Side-chain choices in a minibinder for a DUF7508 protein

The target is a DUF7508 domain-containing protein from Nitrososphaerota, and the sequence used here may be just one domain of it. Its binding site spans strands, loops and a helical stretch, mixing aromatic and aliphatic side chains with charged ones.

The target sequence: MSEEQQQQWSEWLDFDRAHVDSVPEAAGVYLMHASMKVMRIGGSDNVRKSLYELLADPCASKAKRFHYMLTQSHASVAEQLLQDYKEKHQGKLPACMEK

The starting binder, 82 residues long: MTKKEFEEILKEAYELLKEKFKKRSKSDKRKLKLAYEFIKKKGDYESFSPAKFMLNFPVPDEISEYAEFLYDEMKKVIKRRQ

The two are predicted to dock like this:
């Protein structure tokens, strides 16, 4: 039967400390954006902690909004999201992940 | 949601934004219309997911801010329908 995990992103959340405070201390993936442009996709064993650190990141701190999705398979889900993103965006990575 | 429901929500959001854009330039109004058409064609209607939309399609730079306006307004329309 189906897995318990749902492929369901959180609502749009403004990217600031108050809204990051509402994020569970749990494993998952996150998506950061501004003006409907994806800036960063990542996975973490603690998404709240990672988002707190990103508030100080020179690039990701420019994001206006974020989403998260809780999953214990965060590493593989994040990798799949990045692979799919690249396939659908002409091989490009999100803006904050280009080096 | 169904494609029909998504299109109804999107159209309502677009009509509300057109009123707010009443005094905006002809160029701004055109960009709003282009963003509306882009979301109507490419938006994720099955789960209503702005995240899936952004992950699946490169939103053109010219209209991306207007697409954001439309999604913000759609969220309000959905909330009112609850």
């Amino acid at each position: 039967m189906s897995e318990e995990q749902q492929q369901q992103w959180s609502e749009w959340l403004d990217f600031d400390r108050a809204h990051v405070d509402s994020v569970p201390e749990a494993a998952g993936v996150y998506l950061m954006h501004a003006s409907m442009k994806v800036m960063r996709i990542g996975g973490s064993d603690n998404v709240r902690k990672s988002l707190y650190e990103l508030l100080a990141d020179p690039c990701a701190s420019k994001a206006k909004r974020f989403h998260y999705m809780l999953t214990q398979s965060h590493a593989s889900v994040a990798e799949q999201l990045l692979q799919d993103y690249k396939e659908k965006h002409q091989g490009k990575l999100p803006a904050c992940m280009e080096k | 949601m169904t494609k029909k429901e998504f299109e109804e929500i999107l159209k309502e959001a677009y009509e509300l934004l057109k009123e707010k854009f009443k005094k905006r330039s002809k160029s701004d109004k055109r960009k709003l219309k282009l963003a509306y058409e882009f979301i109507k064609k490419k938006g994720d209607y099955e789960s209503f997911s702005p995240a899936k939309f952004m992950l699946n399609f490169p939103v053109p730079d010219e209209i991306s801010e207007y697409a954001e306006f439309l999604y913000d307004e759609m969220k309000k329309v959905i909330k009112r329908r609850q």

All structures and changes in binding described here are predictions, not measurements. Each mutant of the binder is compared with the parent sequence, meaning the best design up to that point.

What does Y71L do to a helix 4 tyrosine that rests against target W12 and M36? The mutant ranks lower. Leucine reaches both residues too, but probably covers them less well than the broad ring does.

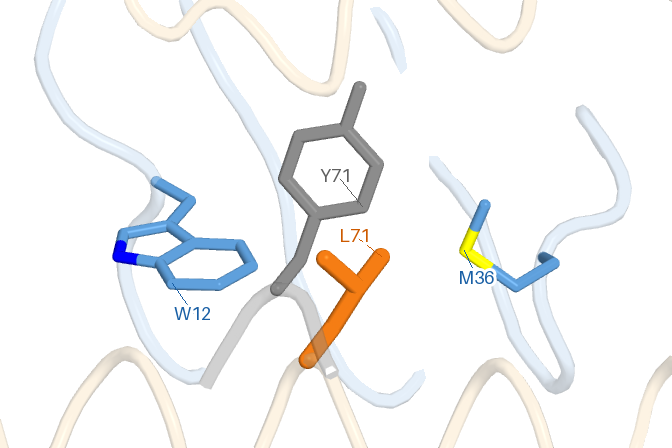
Y71L beside target W12 and M36, with the old side chain gray, the new one orange and target residues blue. These views use one predicted model apiece and draw its polar contacts as dashes; the description keeps to bonds found in a majority of the models.

How does F53Y fare, adding a hydroxyl to a helix 3 ring that lies on target M36? It is predicted to be strongly deleterious. No reliable bound arrangement emerges, perhaps because the hydroxyl is costly to bury in a nonpolar contact.

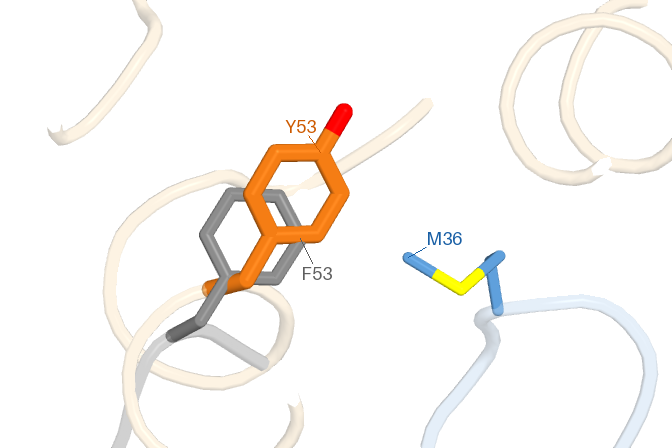
F53Y beside target M36.

What about A51Y, M54L and E65Y together? In helix 3, A51 contacts target W9 and H67, while M54 contacts target H33 and M36 and makes a backbone hydrogen bond to H89. E65, in helix 4, grazes target S35. The mutant ranks far lower. Its placement is uncertain, and no single mutation can be blamed.

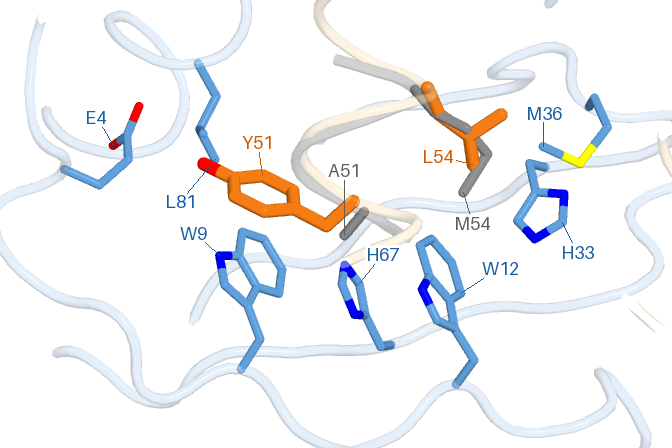
M54L and A51Y among target residues including W9, H33, M36 and H67.

Does A51K suit the alanine's spot by target W9 and H67? The prediction is strongly deleterious. Without a dependable model of the complex, there are no contacts to explain why.

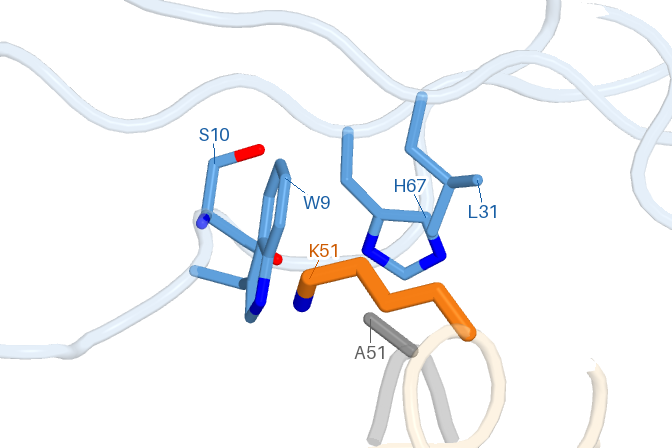
A51K laid onto the parent's pose, near target W9, S10, L31 and H67.

How does the uncharged A51M do beside the same target residues? It also ranks far lower, with no settled binding position. Lysine's charge is therefore unlikely to be the whole explanation.

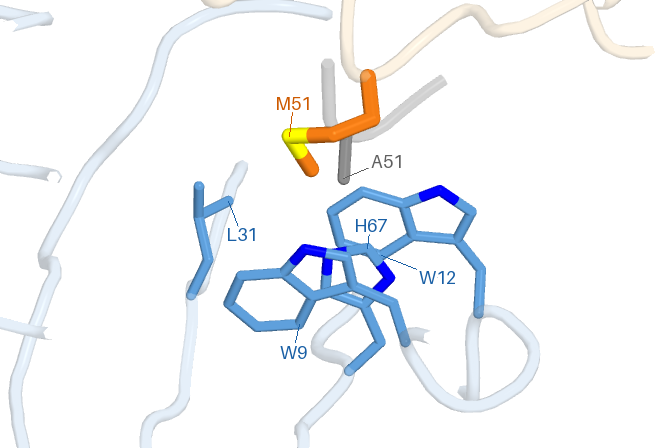
A51M with target W9, W12, L31 and H67.

What follows from E68W? This helix 4 glutamate touches target W12, S35 and M36, hydrogen-bonds to the S35 backbone and forms a salt bridge with target R65. The mutation is predicted to be highly deleterious. The binder cannot be placed reliably, plausibly because tryptophan cannot replace the carboxylate's polar interactions.

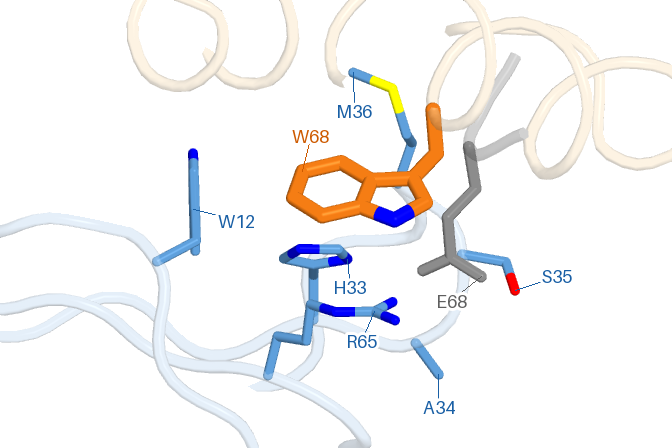
E68W among target residues including W12, S35, M36 and R65.

What if A51L, F57Y and D72A are combined? A51 sits against target W9 and H67, loop residue F57 brushes target H89, and D72 in helix 4 pairs with target R65. This mutant ranks far lower and yields no trustworthy complex. Removing the salt bridge may contribute, but the effects cannot be separated.

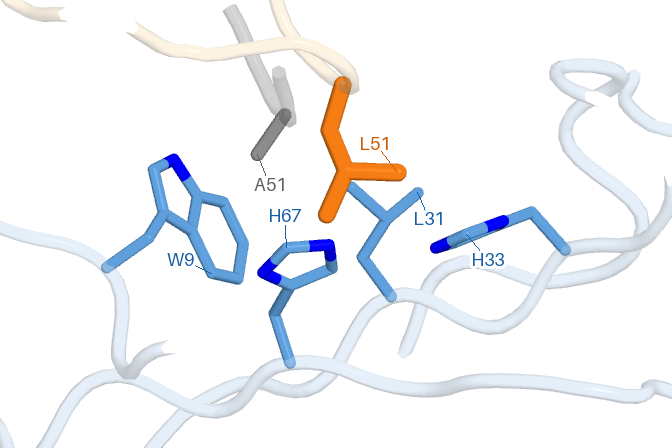
A51L laid onto the parent's pose, near target W9, L31, H33 and H67.

Where does A51R rank, with arginine replacing the alanine next to target W9 and H67? It ranks higher and becomes the parent sequence. Arginine keeps both contacts and adds target L31. Nearby, binder M54 gains target W12 as binder P50 loses it, and binder L55 trades target W9 and I41 for Y85 and a backbone hydrogen bond to H89. Arginine's long stem and flat, charged tip may suit this aromatic patch in a way that lysine and methionine do not.

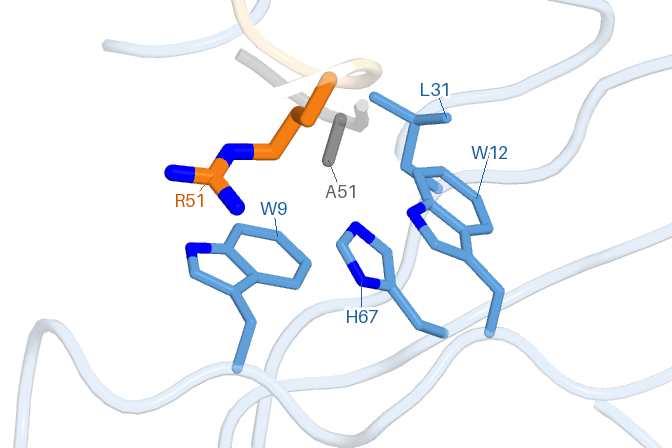
A51R with target W9, W12, L31 and H67.

What does L55M change, now that this helix 3 leucine leans on target L31 and Y85? It is predicted to be beneficial and is carried forward. Methionine retains those contacts and the backbone bond to target H89, and also reaches target I41 and L81. Its longer, flexible chain probably fills the hydrophobic space between the target's strands and helix more fully.

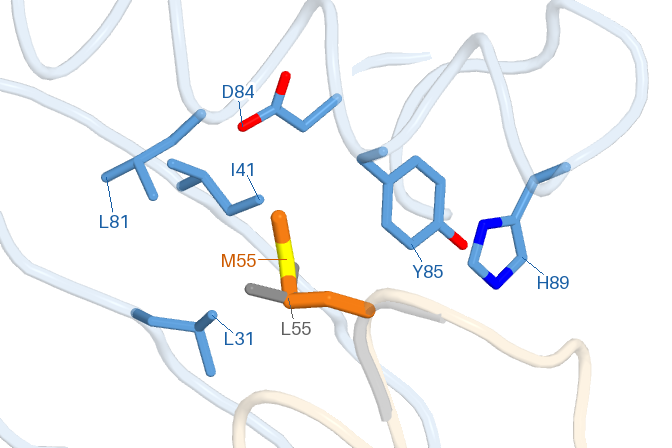
L55M among target residues including L31, I41, L81 and Y85.

How do F53L, A67F and Y71Q work together? F53 and Y71 both press on target M36, which A67 in helix 4 only skims. The mutant ranks far lower. All the new side chains meet M36, but binder V59 loses its backbone hydrogen bond to target K37, and binder S64 also loses touch with K37. Rearranging the aromatic rings may unsettle the neighboring loop.

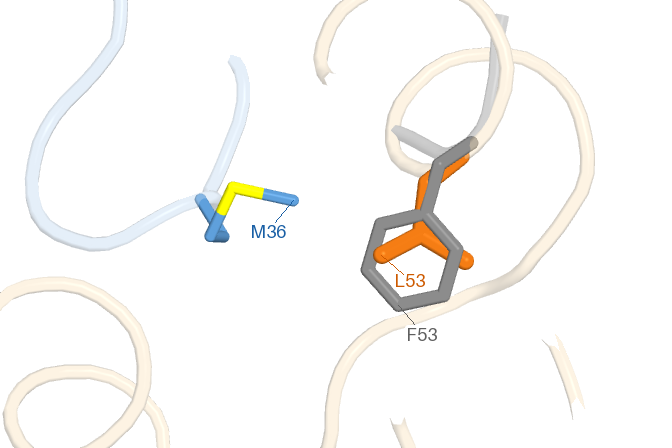
F53L beside target M36.

What happens when R51A restores alanine in place of the arginine lying against target W9, L31 and H67? The reversal is predicted to be strongly deleterious. Alanine keeps only H67, suggesting that arginine's reach matters with binder M55 in place too.

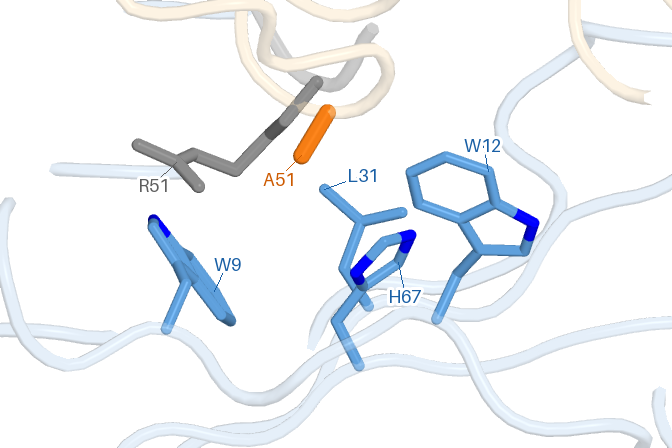
R51A with target W9, W12, L31 and H67.

And R51F, which offers those same target residues an aromatic ring? It ranks far lower. Phenylalanine keeps arginine's partners and adds target W12, but binder M55 loses target L31. The rigid ring may disturb that neighbor, or arginine's polar tip may be missed.

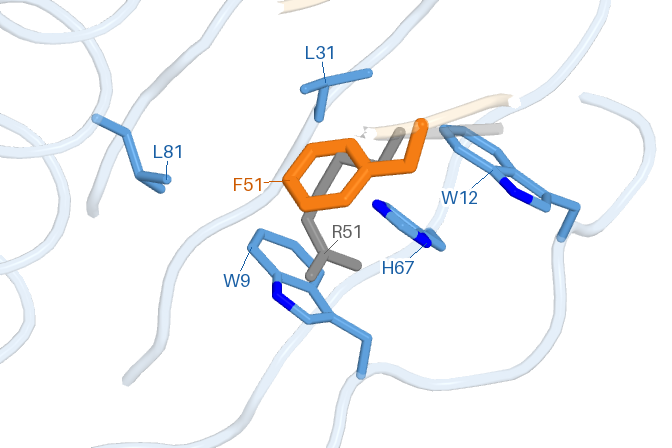
R51F with target W9, W12, L31, H67 and L81.

What does F57Y do alone, at the loop position that brushes target H89? It is predicted to be neutral, and the parent sequence stays. Tyrosine makes the same glancing contact, so its hydroxyl probably has little to engage.

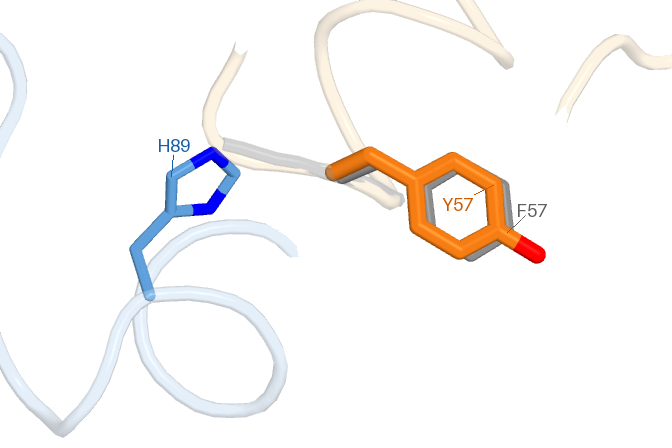
F57Y beside target H89.

How does helix 3 respond to M54W, M55Y and N56E? M54 nestles among target W12, H33, M36 and V38, and M55 among target L31, I41, L81 and Y85, while N56 skims target K88 and H89. The mutant ranks far lower. No convincing complex forms, possibly because bulky rings cannot fit where the methionines do, though N56E may also contribute.

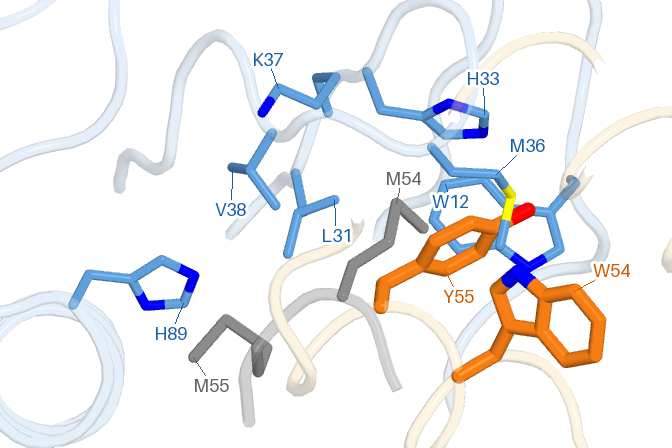
M55Y and M54W laid onto the parent's pose, near target residues including W12, L31, M36 and H89.

What comes of S47E, F57I and V59I, all in loops? S47 has no lasting target contact, F57 grazes target H89, and V59 makes a backbone hydrogen bond to target K37. The combination ranks higher and becomes the parent sequence. I59 keeps that bond and now also rests against K37, and binder N56 settles onto target K88. E47 and I57 engage no more than their predecessors. The added packing is a plausible cause, but no mutation can be credited alone.

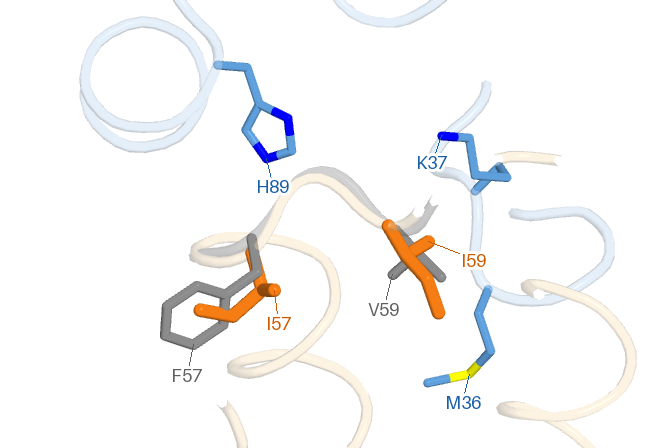
V59I and F57I with target M36, K37 and H89.

Where do M54Y, N56D and I59V leave the design? They alter the methionine amid target W12, H33, M36 and V38, the asparagine on target K88 and the isoleucine on target K37. Together they are predicted to be highly deleterious, and the bound position becomes uncertain. A poorly fitting ring at binder position 54 is one possible reason.

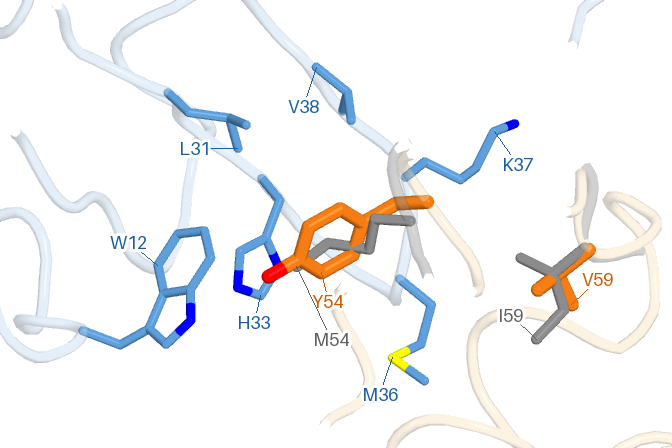
M54Y and I59V among target residues including W12, H33, M36, K37 and V38.

What is the effect of P50L, P58S and E68K? P50 in helix 3 lightly touches target W12 and M36, loop residue P58 lies on target H89, and E68 pairs with target R65. The mutant ranks far lower. L50 makes fuller contact, but S58 scarcely reaches H89, and K68 puts a positive charge near R65. Binder N56 also loses target K88, and binder K75 loses its salt bridge to target E11. Charge repulsion is a likely contributor, though it is not tested alone.

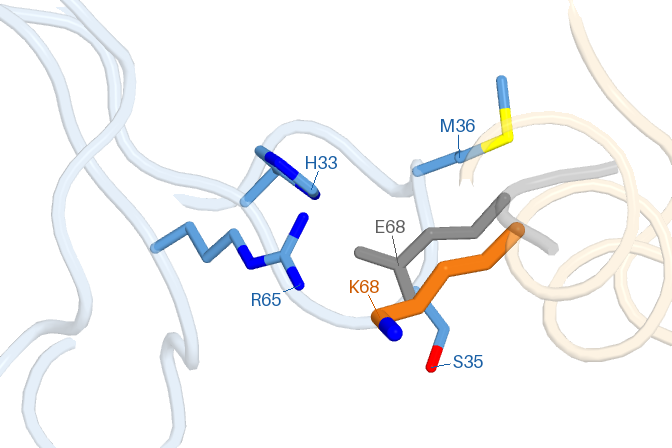
E68K with target H33, S35, M36 and R65.

The best design overall carries S47E, A51R, L55M, F57I and V59I. It ranks far higher than the start, and its interface is predicted with confidence.

Its sequence: MTKKEFEEILKEAYELLKEKFKKRSKSDKRKLKLAYEFIKKKGDYEEFSPRKFMMNIPIPDEISEYAEFLYDEMKKVIKRRQ

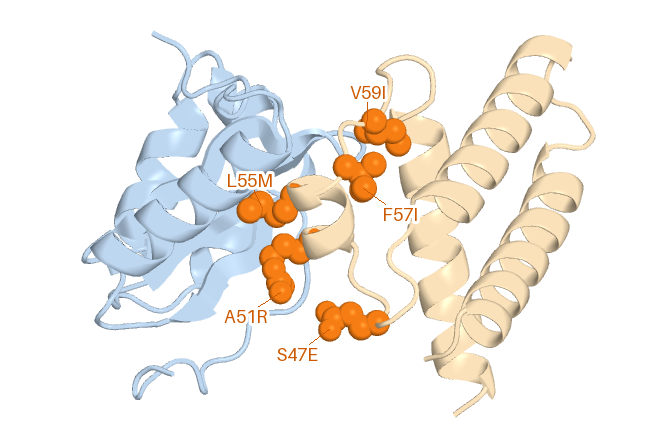
The final complex, with the target pale blue, the binder pale orange and side chains that differ from the start as orange spheres.

For this target, the predictions favor a binder whose helix 3 places arginine at 51 against target W9, L31 and H67, and methionine at 55 among target L31, I41, L81 and Y85. Around target M36, they favor the binder's F53, M54 and Y71, although M54 is only ever changed alongside other residues. In the binder's loop, the best design sets P58 on target H89, with hydrophobic I59 and acidic D61 at target K37. Its helix 4 supplies complementary charges, with E68 and D72 facing target R65 and K75 facing target E11.

The predictions disfavor alanine, lysine, methionine or phenylalanine at binder position 51, tyrosine at 53, tryptophan at 68 and leucine at 71. On the weaker evidence of combined mutations, they also argue against aromatic rings at 54 and 55 and a positive charge facing target R65.